# An antibody Fv against the small subunit of nitrite reductase

Target, the nitrite reductase (NAD(P)H) small subunit from Actinomycetes: MTIQDAPAVTLQIELSGAWLPVCEITRLTPGRGMAALLPDGRQAAVFLDRAGTPYAIDNRDPFTGAQVLSRGLLGSADGRPFVASPLLKQRFDLATGRCLDDDEVSVGVYPVRRA

Starting Fv: VH: QVQLQESGPGLVKPSETLSLTCTVSGGSIKVDKRLWGWIRQPPGKGLEWIGSILGGKLIYYNPSLKSRVTISVDTSKNQFSLKMNSMTAADTAVYYCARFVQVYLRVRSPGSDYNKDYWGQGTLVTVSS VL: QSALTQPPSVSGAPGQRVAISCTGSSADINAGNYVHWYQQLPRTAPKLLIYGNNKRPSGVPDRFSGSQSGTSASLVITGLQPEDEADYFCQSYVGNVPRWVFGTGTKVTVL

Predicted structure:
């Protein structure tokens, strides 16, 4: 059967100057994240907010060292979207990677786009 | 300026329970998101991790010791404690409490306190009849 | 109980270079975790010397350096000094399954 499909929308992360596909956007549920394994062995946590804006940060909770931020709870503080770690509940700004609960701490942020 | 001090008995009889306390000053077990723990060193031998407390809440144990070790926190006294049951001569060691470096943190300031460790002086515990 | 493997001893004359190896299983040392190094002078607590494979805390001289590749790590001391005579321990920390694995220890002797 030949079908004229709508283009699949893929989320991409920029790593070392190259855009890498990480998942189809339909695999993301608002309010939930997904972990993506990168070619260099790191894991990204990928999220979609209610407005359809994608975010990608390191999946590692820096306080515990555990790869769990994709399983965290999403929220917003003063218009800033964040994820709260499921373990110790520190909040990380999804746009900047800064910890809202500790000014010295941040996580990595990946450029992300729809393709 | 975090300081840690072990306290407890230096002599324990075989089969009895060791009870040690670590008192923390210059930092807060309740407030700080830090990694605290117990390490021991038999005389003339290497170091062995016993267990850790992360953020004052998450407690982790060395699997080889887990069946007889309990670590607890008293945030009102800013202390954490070690109990080890069924002591034997093989448990004779210097016991240290410490606050460890947290290498997974991406800290914004060079020289951040997150990049430092602090150890107590250690206390010798001898298991003898 | 598993430990990371280190040579029991290494030695060098003042001013020389010594290297201490630290090897473990792929579960204990890999690209997803980090190795720390501690210096222990006689009858004292261990002191952090290198963290995160290759970083020096403030106050640690730059003659100490660390590296990690595959399932191995290395501590290098250049310009060896008499006060470097001590025991040295590597240690891995695995955050996903929080556990601490220490090396067997290496005595450095300055000739």
């Amino acid at each position: 059967m030949t079908i004229q499909d709508a283009p699949a929308v893929t989320l991409q992360i920029e790593l070392s100057g190259a855009w890498l596909p990480v998942c189809e956007i339909t695999r993301l549920t608002p309010g939930r994240g997904m972990a993506a394994l990168l070619p260099d062995g790191r894991q990204a946590a990928v999220f979609l907010d209610r407005a359809g804006t994608p975010y990608a940060i390191d999946n590692r909770d820096p306080f515990t060292g555990a790869q769990v931020l994709s399983r965290g709870l999403l929220g917003s503080a003063d218009g800033r979207p964040f994820v709260a770690s499921p373990l110790l509940k520190q909040r990380f700004d999804l746009a900047t990677g800064r910890c809202l609960d500790d000014d010295e701490v941040s996580v990595g942020v990946y450029p992300v786009r729809r393709a | 300026q975090v300081q840690l001090q072990e306290s407890g008995p230096g002599l324990v009889k075989p089969s009895e329970t060791l009870s040690l306390t670590c008192t923390v000053s210059g930092g807060s077990i309740k407030v700080d998101k830090r990694l605290w723990g117990w390490i021991r060193q038999p005389p003339g031998k290497g170091l062995e991790w016993i267990g850790s407390i992360l953020g004052g809440k998450l407690i982790y144990y060395n699997p080889s010791l887990k069946s007889r070790v309990t670590i607890s926190v008293d945030t009102s006294k800013n202390q954490f404690s070690l109990k080890m049951n069924s002591m034997t001569a093989a448990d004779t060691a210097v016991y240290y409490c410490a606050r460890f470096v947290q290498v997974y943190l991406r800290v914004r300031s060079p020289g951040s306190d997150y990049n430092k460790d602090y150890w107590g002086q250690g206390t010798l515990v001898t298991v003898s009849s | 109980q598993s430990a990371l493997t280190q040579p029991p001893s290494v030695s060098g004359a003042p001013g020389q270079r010594v290297a201490i190896s630290c090897t473990g299983s792929s579960a204990d040392i890999n690209a997803g975790n980090y190795v720390h190094w501690y210096q222990q002078l006689p009858r004292t607590a261990p002191k952090l010397l290198i963290y995160g494979n290759n970083k020096r805390p403030s106050g640690v001289p730059d003659r100490f350096s660390g590296s990690q590749s595959g399932t191995s790590a290395s501590l290098v001391i250049t310009g060896l000094q008499p006060e470097d005579e001590a025991d040295y321990f590597c240690q891995s920390y695995v955050g996903n399954v929080p556990r601490w694995v220490f090396g067997t220890g290496t005595k450095v002797t300055v000739l």

The site centred on two target loops. One presented Arg60, Pro62, Phe63 and Thr64, with Leu88 nearby; the other carried acidic Asp102, Asp103 and Glu104, followed by Val105 and Ser106. Binder residues are marked VH or VL, unmarked residues belong to the target, and numbering is sequential along each chain. Every structure and binding outcome here came from computation, not experiment.

Each step mutated the incumbent, the best design so far, and mutations were carried forward only where stated.

## Step 1: VH Leu54→Pro, VL Tyr93→Lys

Proline replaced VH Leu54, which lay against Thr64 and Leu88 from CDR-H2, and lysine replaced VL Tyr93, which hydrogen-bonded to the Thr64 backbone from CDR-L3. The pair was predicted to diminish binding sharply. No reliable pose emerged, perhaps because packing and a hydrogen bond were disturbed together.

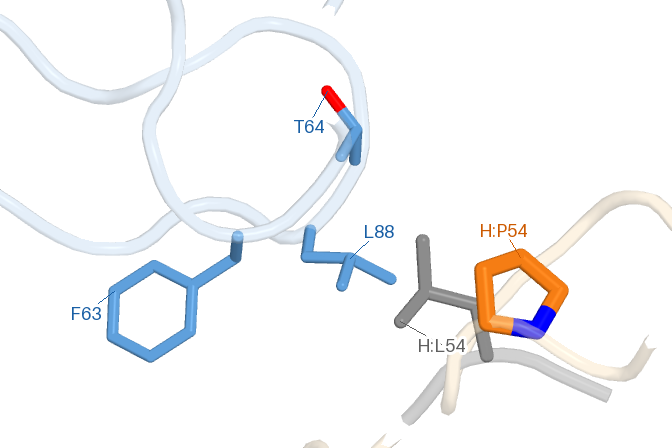
VH Leu54→Pro is overlaid on the earlier pose, with the old side chain gray, the new one orange, and target Phe63, Thr64 and Leu88 blue. These views use one predicted model apiece and draw its polar contacts as dashes; a bond that most other predictions lack is treated as absent in the text.

## Step 2: VH Leu54→Lys, VH Gly55→Ser

VH Leu54 became lysine, while VH Gly55, which grazed Leu88, became serine. Predicted binding diminished greatly, leaving the pose uncertain. A charge may have been unwelcome beside nonpolar Leu88, or the loop may have needed glycine's flexibility.

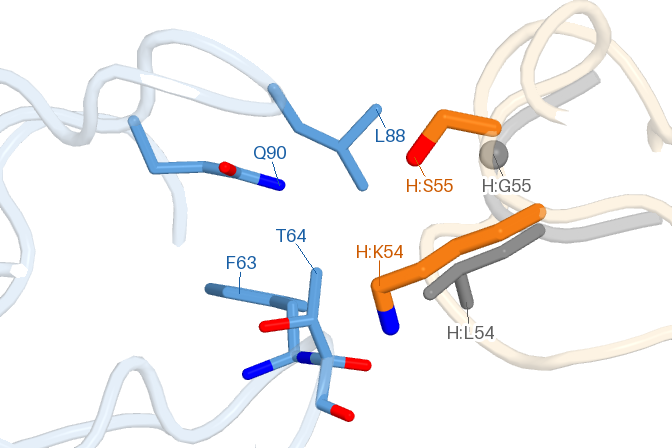
VH Leu54→Lys and VH Gly55→Ser are overlaid on the earlier pose near Thr64 and Leu88.

## Step 3: VH Tyr104→Arg, VH Leu105→Ile, VH Ser112→Thr

In CDR-H3, VH Tyr104 rested on Arg60, Pro62 and Gly65; VH Leu105 covered Pro62, Phe63 and Val105; and VH Ser112 hydrogen-bonded to Glu104. Arginine, isoleucine and threonine, respectively, were together predicted to diminish binding severely. No dependable contacts remained to inspect, but repulsion between the new arginine and Arg60 was plausible.

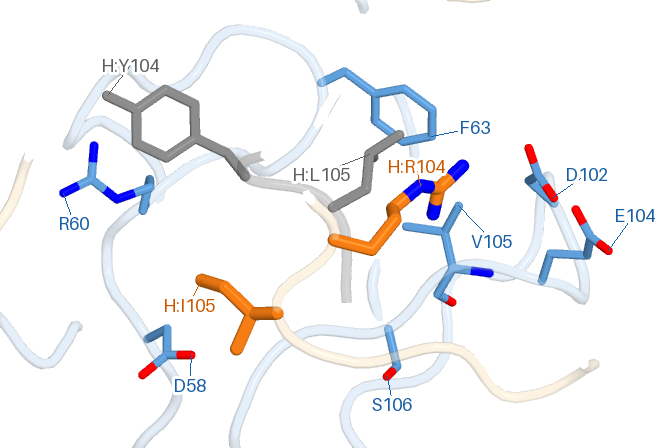
VH Tyr104→Arg and VH Leu105→Ile are overlaid on the earlier pose near Arg60, Phe63 and Val105.

## Step 4: VH Lys33→Ser

VH Lys33 in CDR-H1, lying against Phe63 and Gln90, was shortened to serine. This alone was predicted to diminish binding greatly, and the Fv could not be placed reliably. Lysine's long hydrocarbon stem probably supplied packing beyond serine's reach.

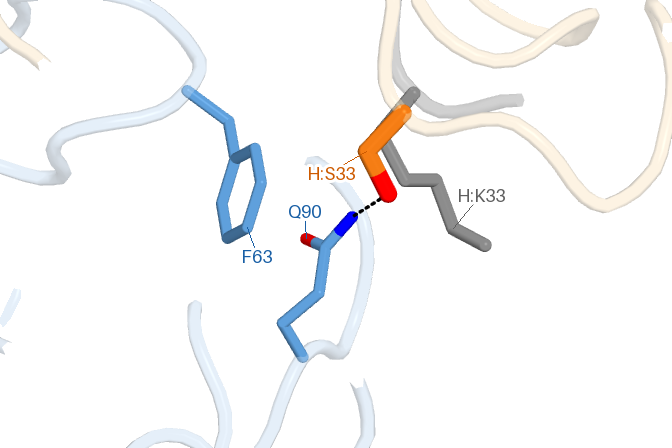
VH Lys33→Ser is shown with Phe63 and Gln90.

## Step 5: VH Tyr104→Trp

Tryptophan replaced VH Tyr104 over Arg60, Pro62 and Gly65. The mutation was predicted to boost binding and entered the incumbent. The indole kept those contacts and added Phe63 and Thr64, suggesting that a broader aromatic face covered the loop better.

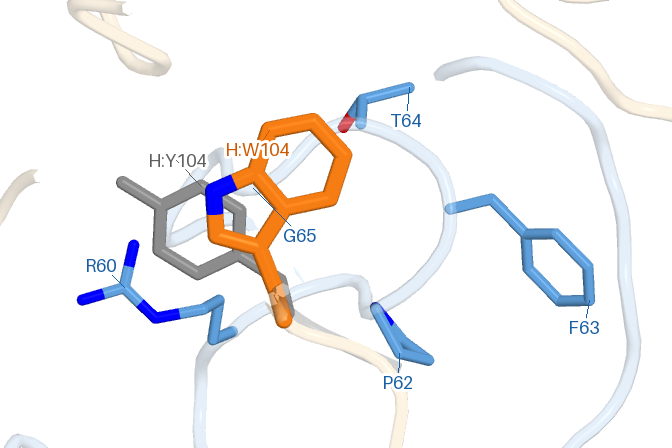
VH Tyr104→Trp is shown with Arg60 and Pro62 through Gly65.

## Step 6: VH Val107→Leu, VL Pro98→Lys

VH Val107, which brushed Glu104 and Val105, became leucine; VL Pro98, with no consistent target contact, became lysine. Modelled binding diminished steeply, without a trustworthy pose. The old contacts offered little explanation, though losing proline might have loosened CDR-L3.

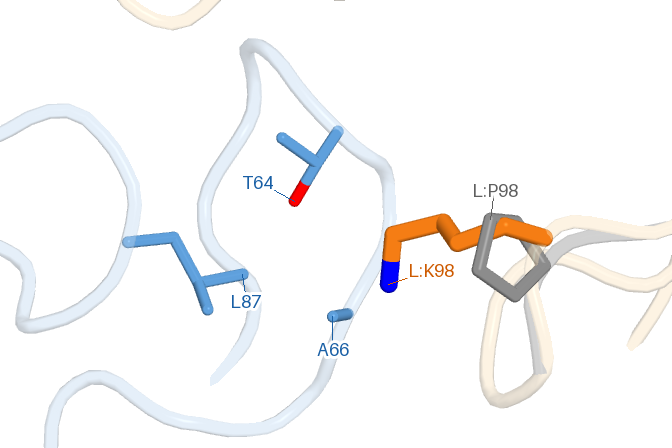
VL Pro98→Lys is overlaid on the earlier pose near Thr64, Ala66 and Leu87.

## Step 7: VH Leu58→Ile, VL Gly32→Pro, VL Gly95→Tyr

Isoleucine replaced VH Leu58 against Leu87 and Leu88. Proline replaced VL Gly32, which grazed Arg60, and tyrosine replaced VL Gly95, which skimmed Thr64 through Ala66. The combination was predicted to diminish binding heavily. Its pose was unresolved; either glycine replacement could have strained a loop.

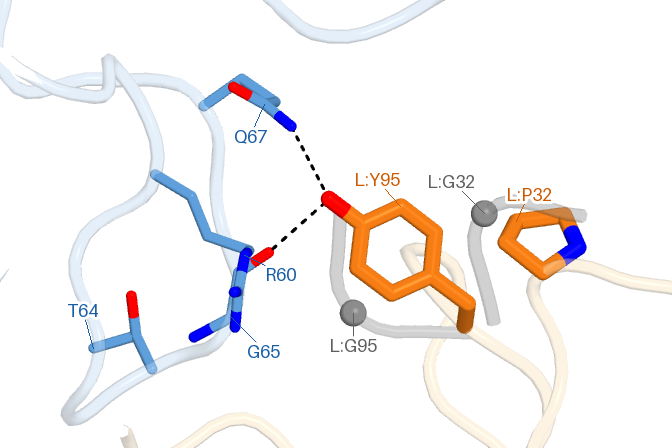
VL Gly95→Tyr and VL Gly32→Pro appear with Arg60, Thr64, Gly65 and Gln67.

## Step 8: VH Leu35→Ala, VL Tyr93→Ser, VL Gly95→Arg

VH Leu35, in light contact with Phe63, became alanine. Beside Thr64, VL Tyr93 became serine and VL Gly95 arginine. Predicted binding was greatly diminished, and no clear arrangement emerged. Two truncations may have left gaps while arginine crowded the target loop.

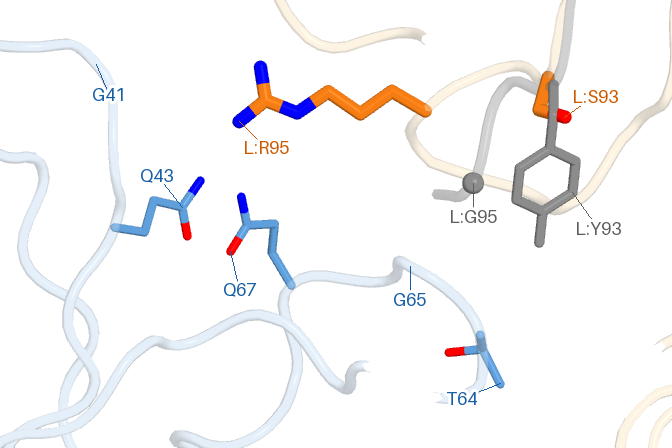
VL Gly95→Arg and VL Tyr93→Ser are overlaid on the earlier pose near Thr64, Gly65 and Gln67.

## Step 9: VL Tyr93→Asp

Aspartate replaced VL Tyr93, the hydrogen-bond partner of the Thr64 backbone. It was predicted to diminish binding. The new residue made no lasting contact, and VL Asn96 lost its bond to the Gln67 backbone, although VH Tyr114 gained packing on Glu104. Aspartate was probably too short to stand in for tyrosine.

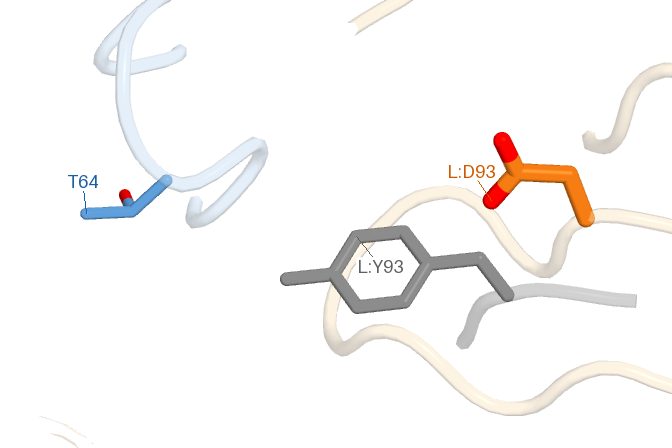
VL Tyr93→Asp is shown with Thr64.

## Step 10: VH Leu35→Phe, VL Pro98→Lys

Phenylalanine replaced VH Leu35 at the edge of Phe63, and lysine replaced VL Pro98, which had no steady partner. Together they were predicted to diminish binding sharply, with no credible pose. Suspicion fell on VL Pro98→Lys, shared with step 6 but not isolated.

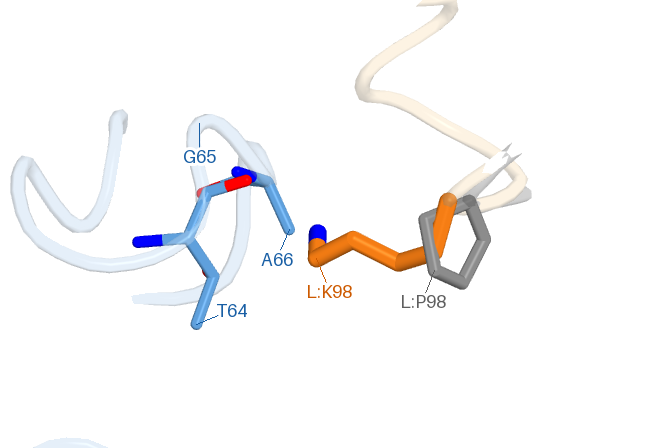
VL Pro98→Lys is overlaid on the earlier pose near Thr64, Gly65 and Ala66.

## Step 11: VH Gly55→Gln, VH Leu105→Phe, VH Arg106→Glu

VH Gly55 near Leu88 became glutamine, and VH Leu105 on Pro62, Phe63 and Val105 became phenylalanine. VH Arg106, which paired backbones with Ser106 and touched Val107, became glutamate. Computed binding diminished greatly. The pose was indeterminate, but charge reversal near an acidic loop was one likely cost.

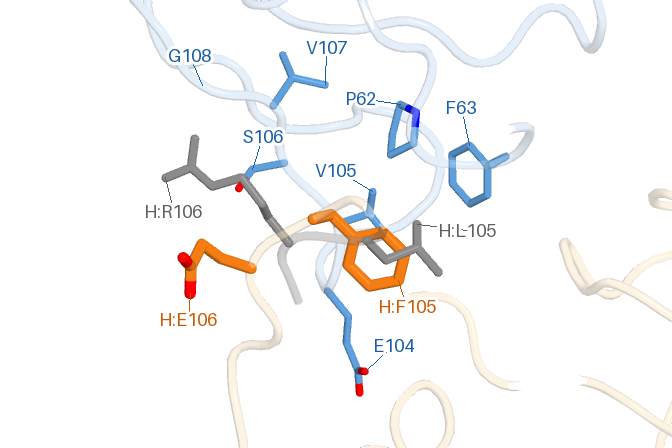
VH Arg106→Glu and VH Leu105→Phe appear with Pro62, Phe63 and Glu104 through Gly108.

## Step 12: VH Arg106→Tyr, VL Tyr93→His, VL Gly95→Ser

Tyrosine replaced VH Arg106 along Ser106 and Val107, while histidine and serine replaced VL Tyr93 and VL Gly95 beside Thr64. This set was predicted to diminish binding severely. No convincing complex resulted, possibly because contacts with both target loops were disturbed.

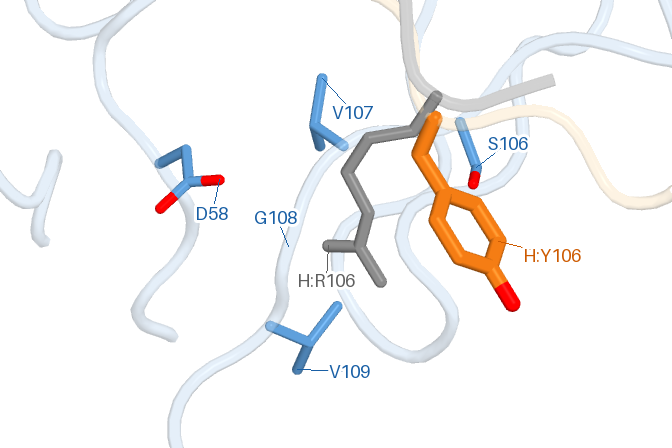
VH Arg106→Tyr is shown with Asp58 and Ser106 through Val109.

## Step 13: VH Val31→Ser, VH Val107→Leu

VH Val31, without a steady target contact, became serine, and VH Val107, brushing Glu104 and Val105, became leucine. The pair was predicted to boost binding, and both were carried forward.

Neither position changed its contacts, so the cause was unclear. Elsewhere, VL Ala31 gained packing and a backbone hydrogen bond with Asp40, and VL Asn96 bonded to Gln43, while VH Lys33 lost its packing and VL Tyr93 its Thr64 bond. Leucine's acceptance here further implicated VL Pro98→Lys in step 6.

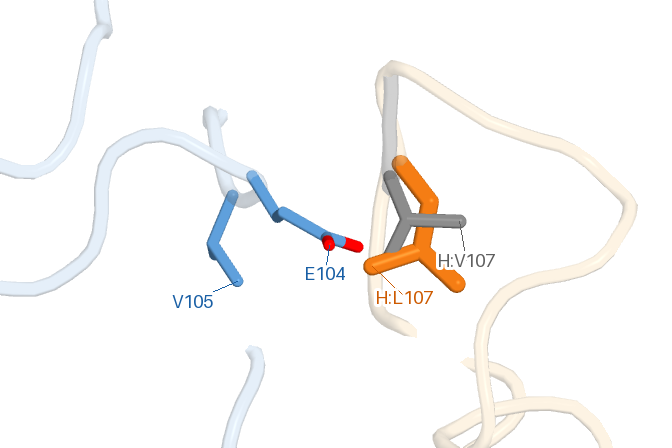
VH Val107→Leu is shown with Glu104 and Val105.

## Step 14: VH Leu35→Phe, VH Trp104→Phe, VH Leu105→Ala

Phenylalanines replaced VH Leu35, by then without a steady contact, and VH Trp104, which lay on Arg60, Pro62, Thr64 and Gly65. Alanine replaced VH Leu105 on Pro62, Phe63 and Val105. The three were predicted to boost binding and joined the incumbent.

The pose shifted. VH Phe104 took over the hydrophobic patch that VH Ala105 no longer touched, and VH Phe35 met Thr64. VH Lys33 gained Phe63 and Leu88, and the VH Val103 backbone bonded to Arg60. VH Leu54 left Thr64, VH Leu58 left Leu88, and VL Ala31 lost its Asp40 bond. Alanine may have made room for the neighbouring ring, but no single mutation could be credited.

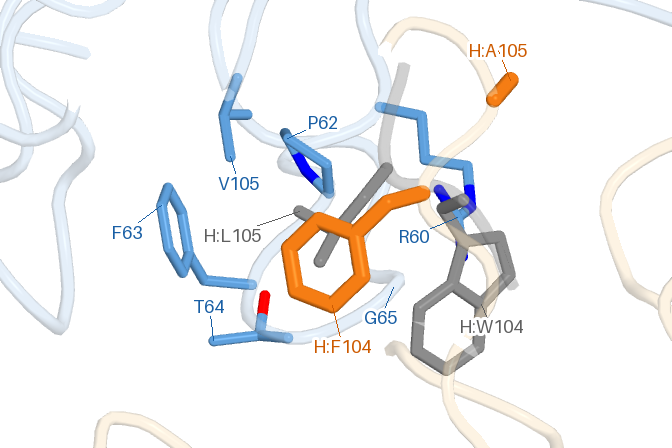
VH Trp104→Phe and VH Leu105→Ala appear with Arg60, Pro62, Phe63 and Val105.

## Step 15: VH Phe35→Ser

VH Phe35, resting on Thr64, became serine. This single mutation was predicted to diminish binding greatly. Serine made no stable contact; VH Lys33 and VH Leu54 lost Leu88, and VL Ala31 lost Gly41, although VH Leu54 regained Thr64. The ring apparently supported packing beyond its own contact.

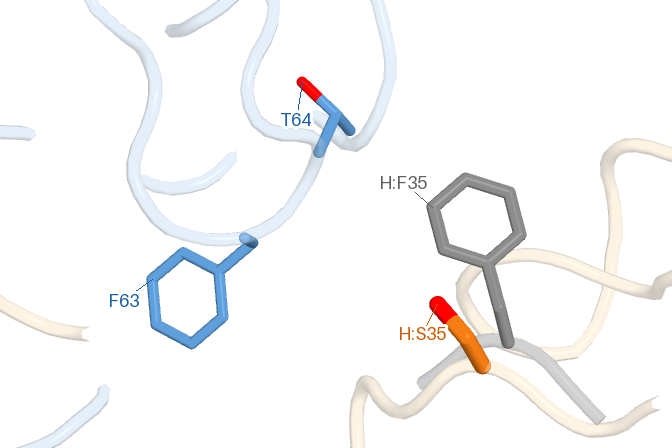
VH Phe35→Ser is shown with Phe63 and Thr64.

## Step 16: VH Phe35→Tyr, VH Phe104→Pro, VH Arg106→Ser

Tyrosine replaced VH Phe35 on Thr64, proline replaced VH Phe104 on the hydrophobic patch, and serine replaced VH Arg106 along Ser106 through Gly108. Predicted binding diminished sharply.

VH Tyr35 kept its packing and added a bond to the Thr64 backbone, but VH Pro104 only grazed Arg60 and Pro62, and VH Ser106 contacted only target Ser106. VH Arg108 lost its Asp103 salt bridge and Glu104 backbone pairing. The CDR-H3 losses probably outweighed the gains elsewhere.

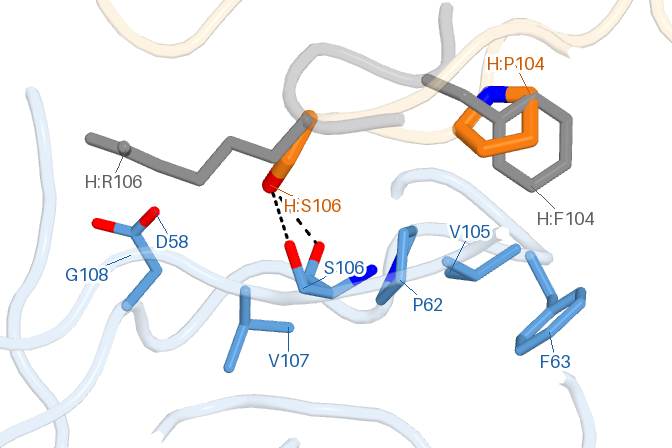
VH Arg106→Ser and VH Phe104→Pro appear with Pro62, Phe63 and Val105 through Gly108.

## Step 17: VH Tyr114→Arg, VL Gly32→Ser

VH Tyr114, hydrogen-bonded to Asp102 and lying against it, Glu104 and Val105, became arginine. VL Gly32, whose backbone bonded to Gln67, became serine. The pair was predicted to diminish binding. Arginine formed a salt bridge with Asp102 but lost the packing, while serine merely brushed Gly41, Gln43 and Gln67. The charge pair seemingly could not repay those losses.

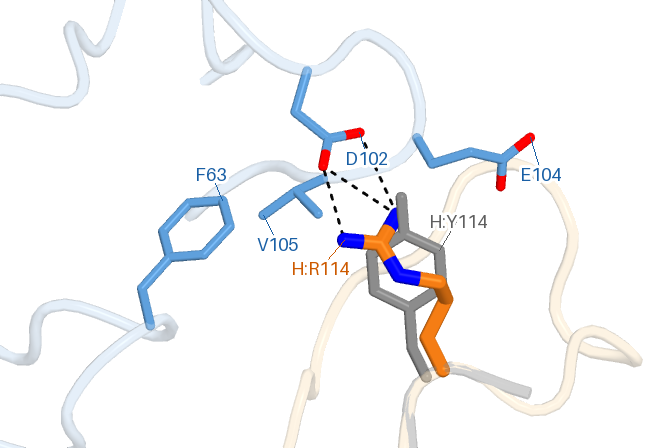
VH Tyr114→Arg is shown with Phe63, Asp102, Glu104 and Val105.

## The resulting Fv and the target's preferences

The best design came from step 14 and was predicted to bind far better than the start. It carried VH Val31→Ser, VH Leu35→Phe, VH Tyr104→Phe, VH Leu105→Ala and VH Val107→Leu, with VL unchanged.

Final Fv: VH: QVQLQESGPGLVKPSETLSLTCTVSGGSIKSDKRFWGWIRQPPGKGLEWIGSILGGKLIYYNPSLKSRVTISVDTSKNQFSLKMNSMTAADTAVYYCARFVQVFARLRSPGSDYNKDYWGQGTLVTVSS VL: QSALTQPPSVSGAPGQRVAISCTGSSADINAGNYVHWYQQLPRTAPKLLIYGNNKRPSGVPDRFSGSQSGTSASLVITGLQPEDEADYFCQSYVGNVPRWVFGTGTKVTVL

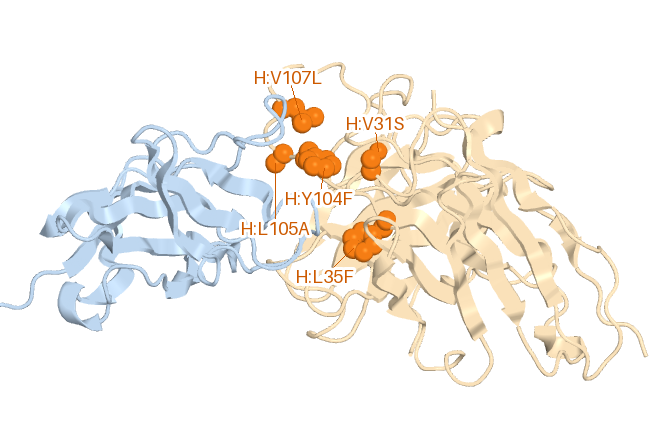
The final complex is shown with the target pale blue, the binder pale orange, and side chains that differ from the start as orange spheres.

The predictions favored aromatic packing at the centre: VH Phe35 on Thr64, and VH Phe104 on Pro62, Phe63 and Val105, accompanied by a small residue at VH position 105. Single mutations also supported the long VH Lys33, finally against Phe63 and Leu88, and VL Tyr93, which reached the Thr64 backbone.

Along the acidic loop, the favored design combined charge with backbone pairing and packing. VH Arg106 paired with Ser106, VH Arg108 formed salt bridges with Asp103 and Glu104, and VH Tyr114 both bonded to Asp102 and covered its neighbours.

The predictions disfavored short polar replacements at VH positions 33 and 35 and VL position 93. On the weaker evidence of combined mutations, they also argued against replacing VH Leu54, VH Arg106, VL Gly32, VL Gly95 or VL Pro98, and against giving up the rings at VH positions 104 and 114.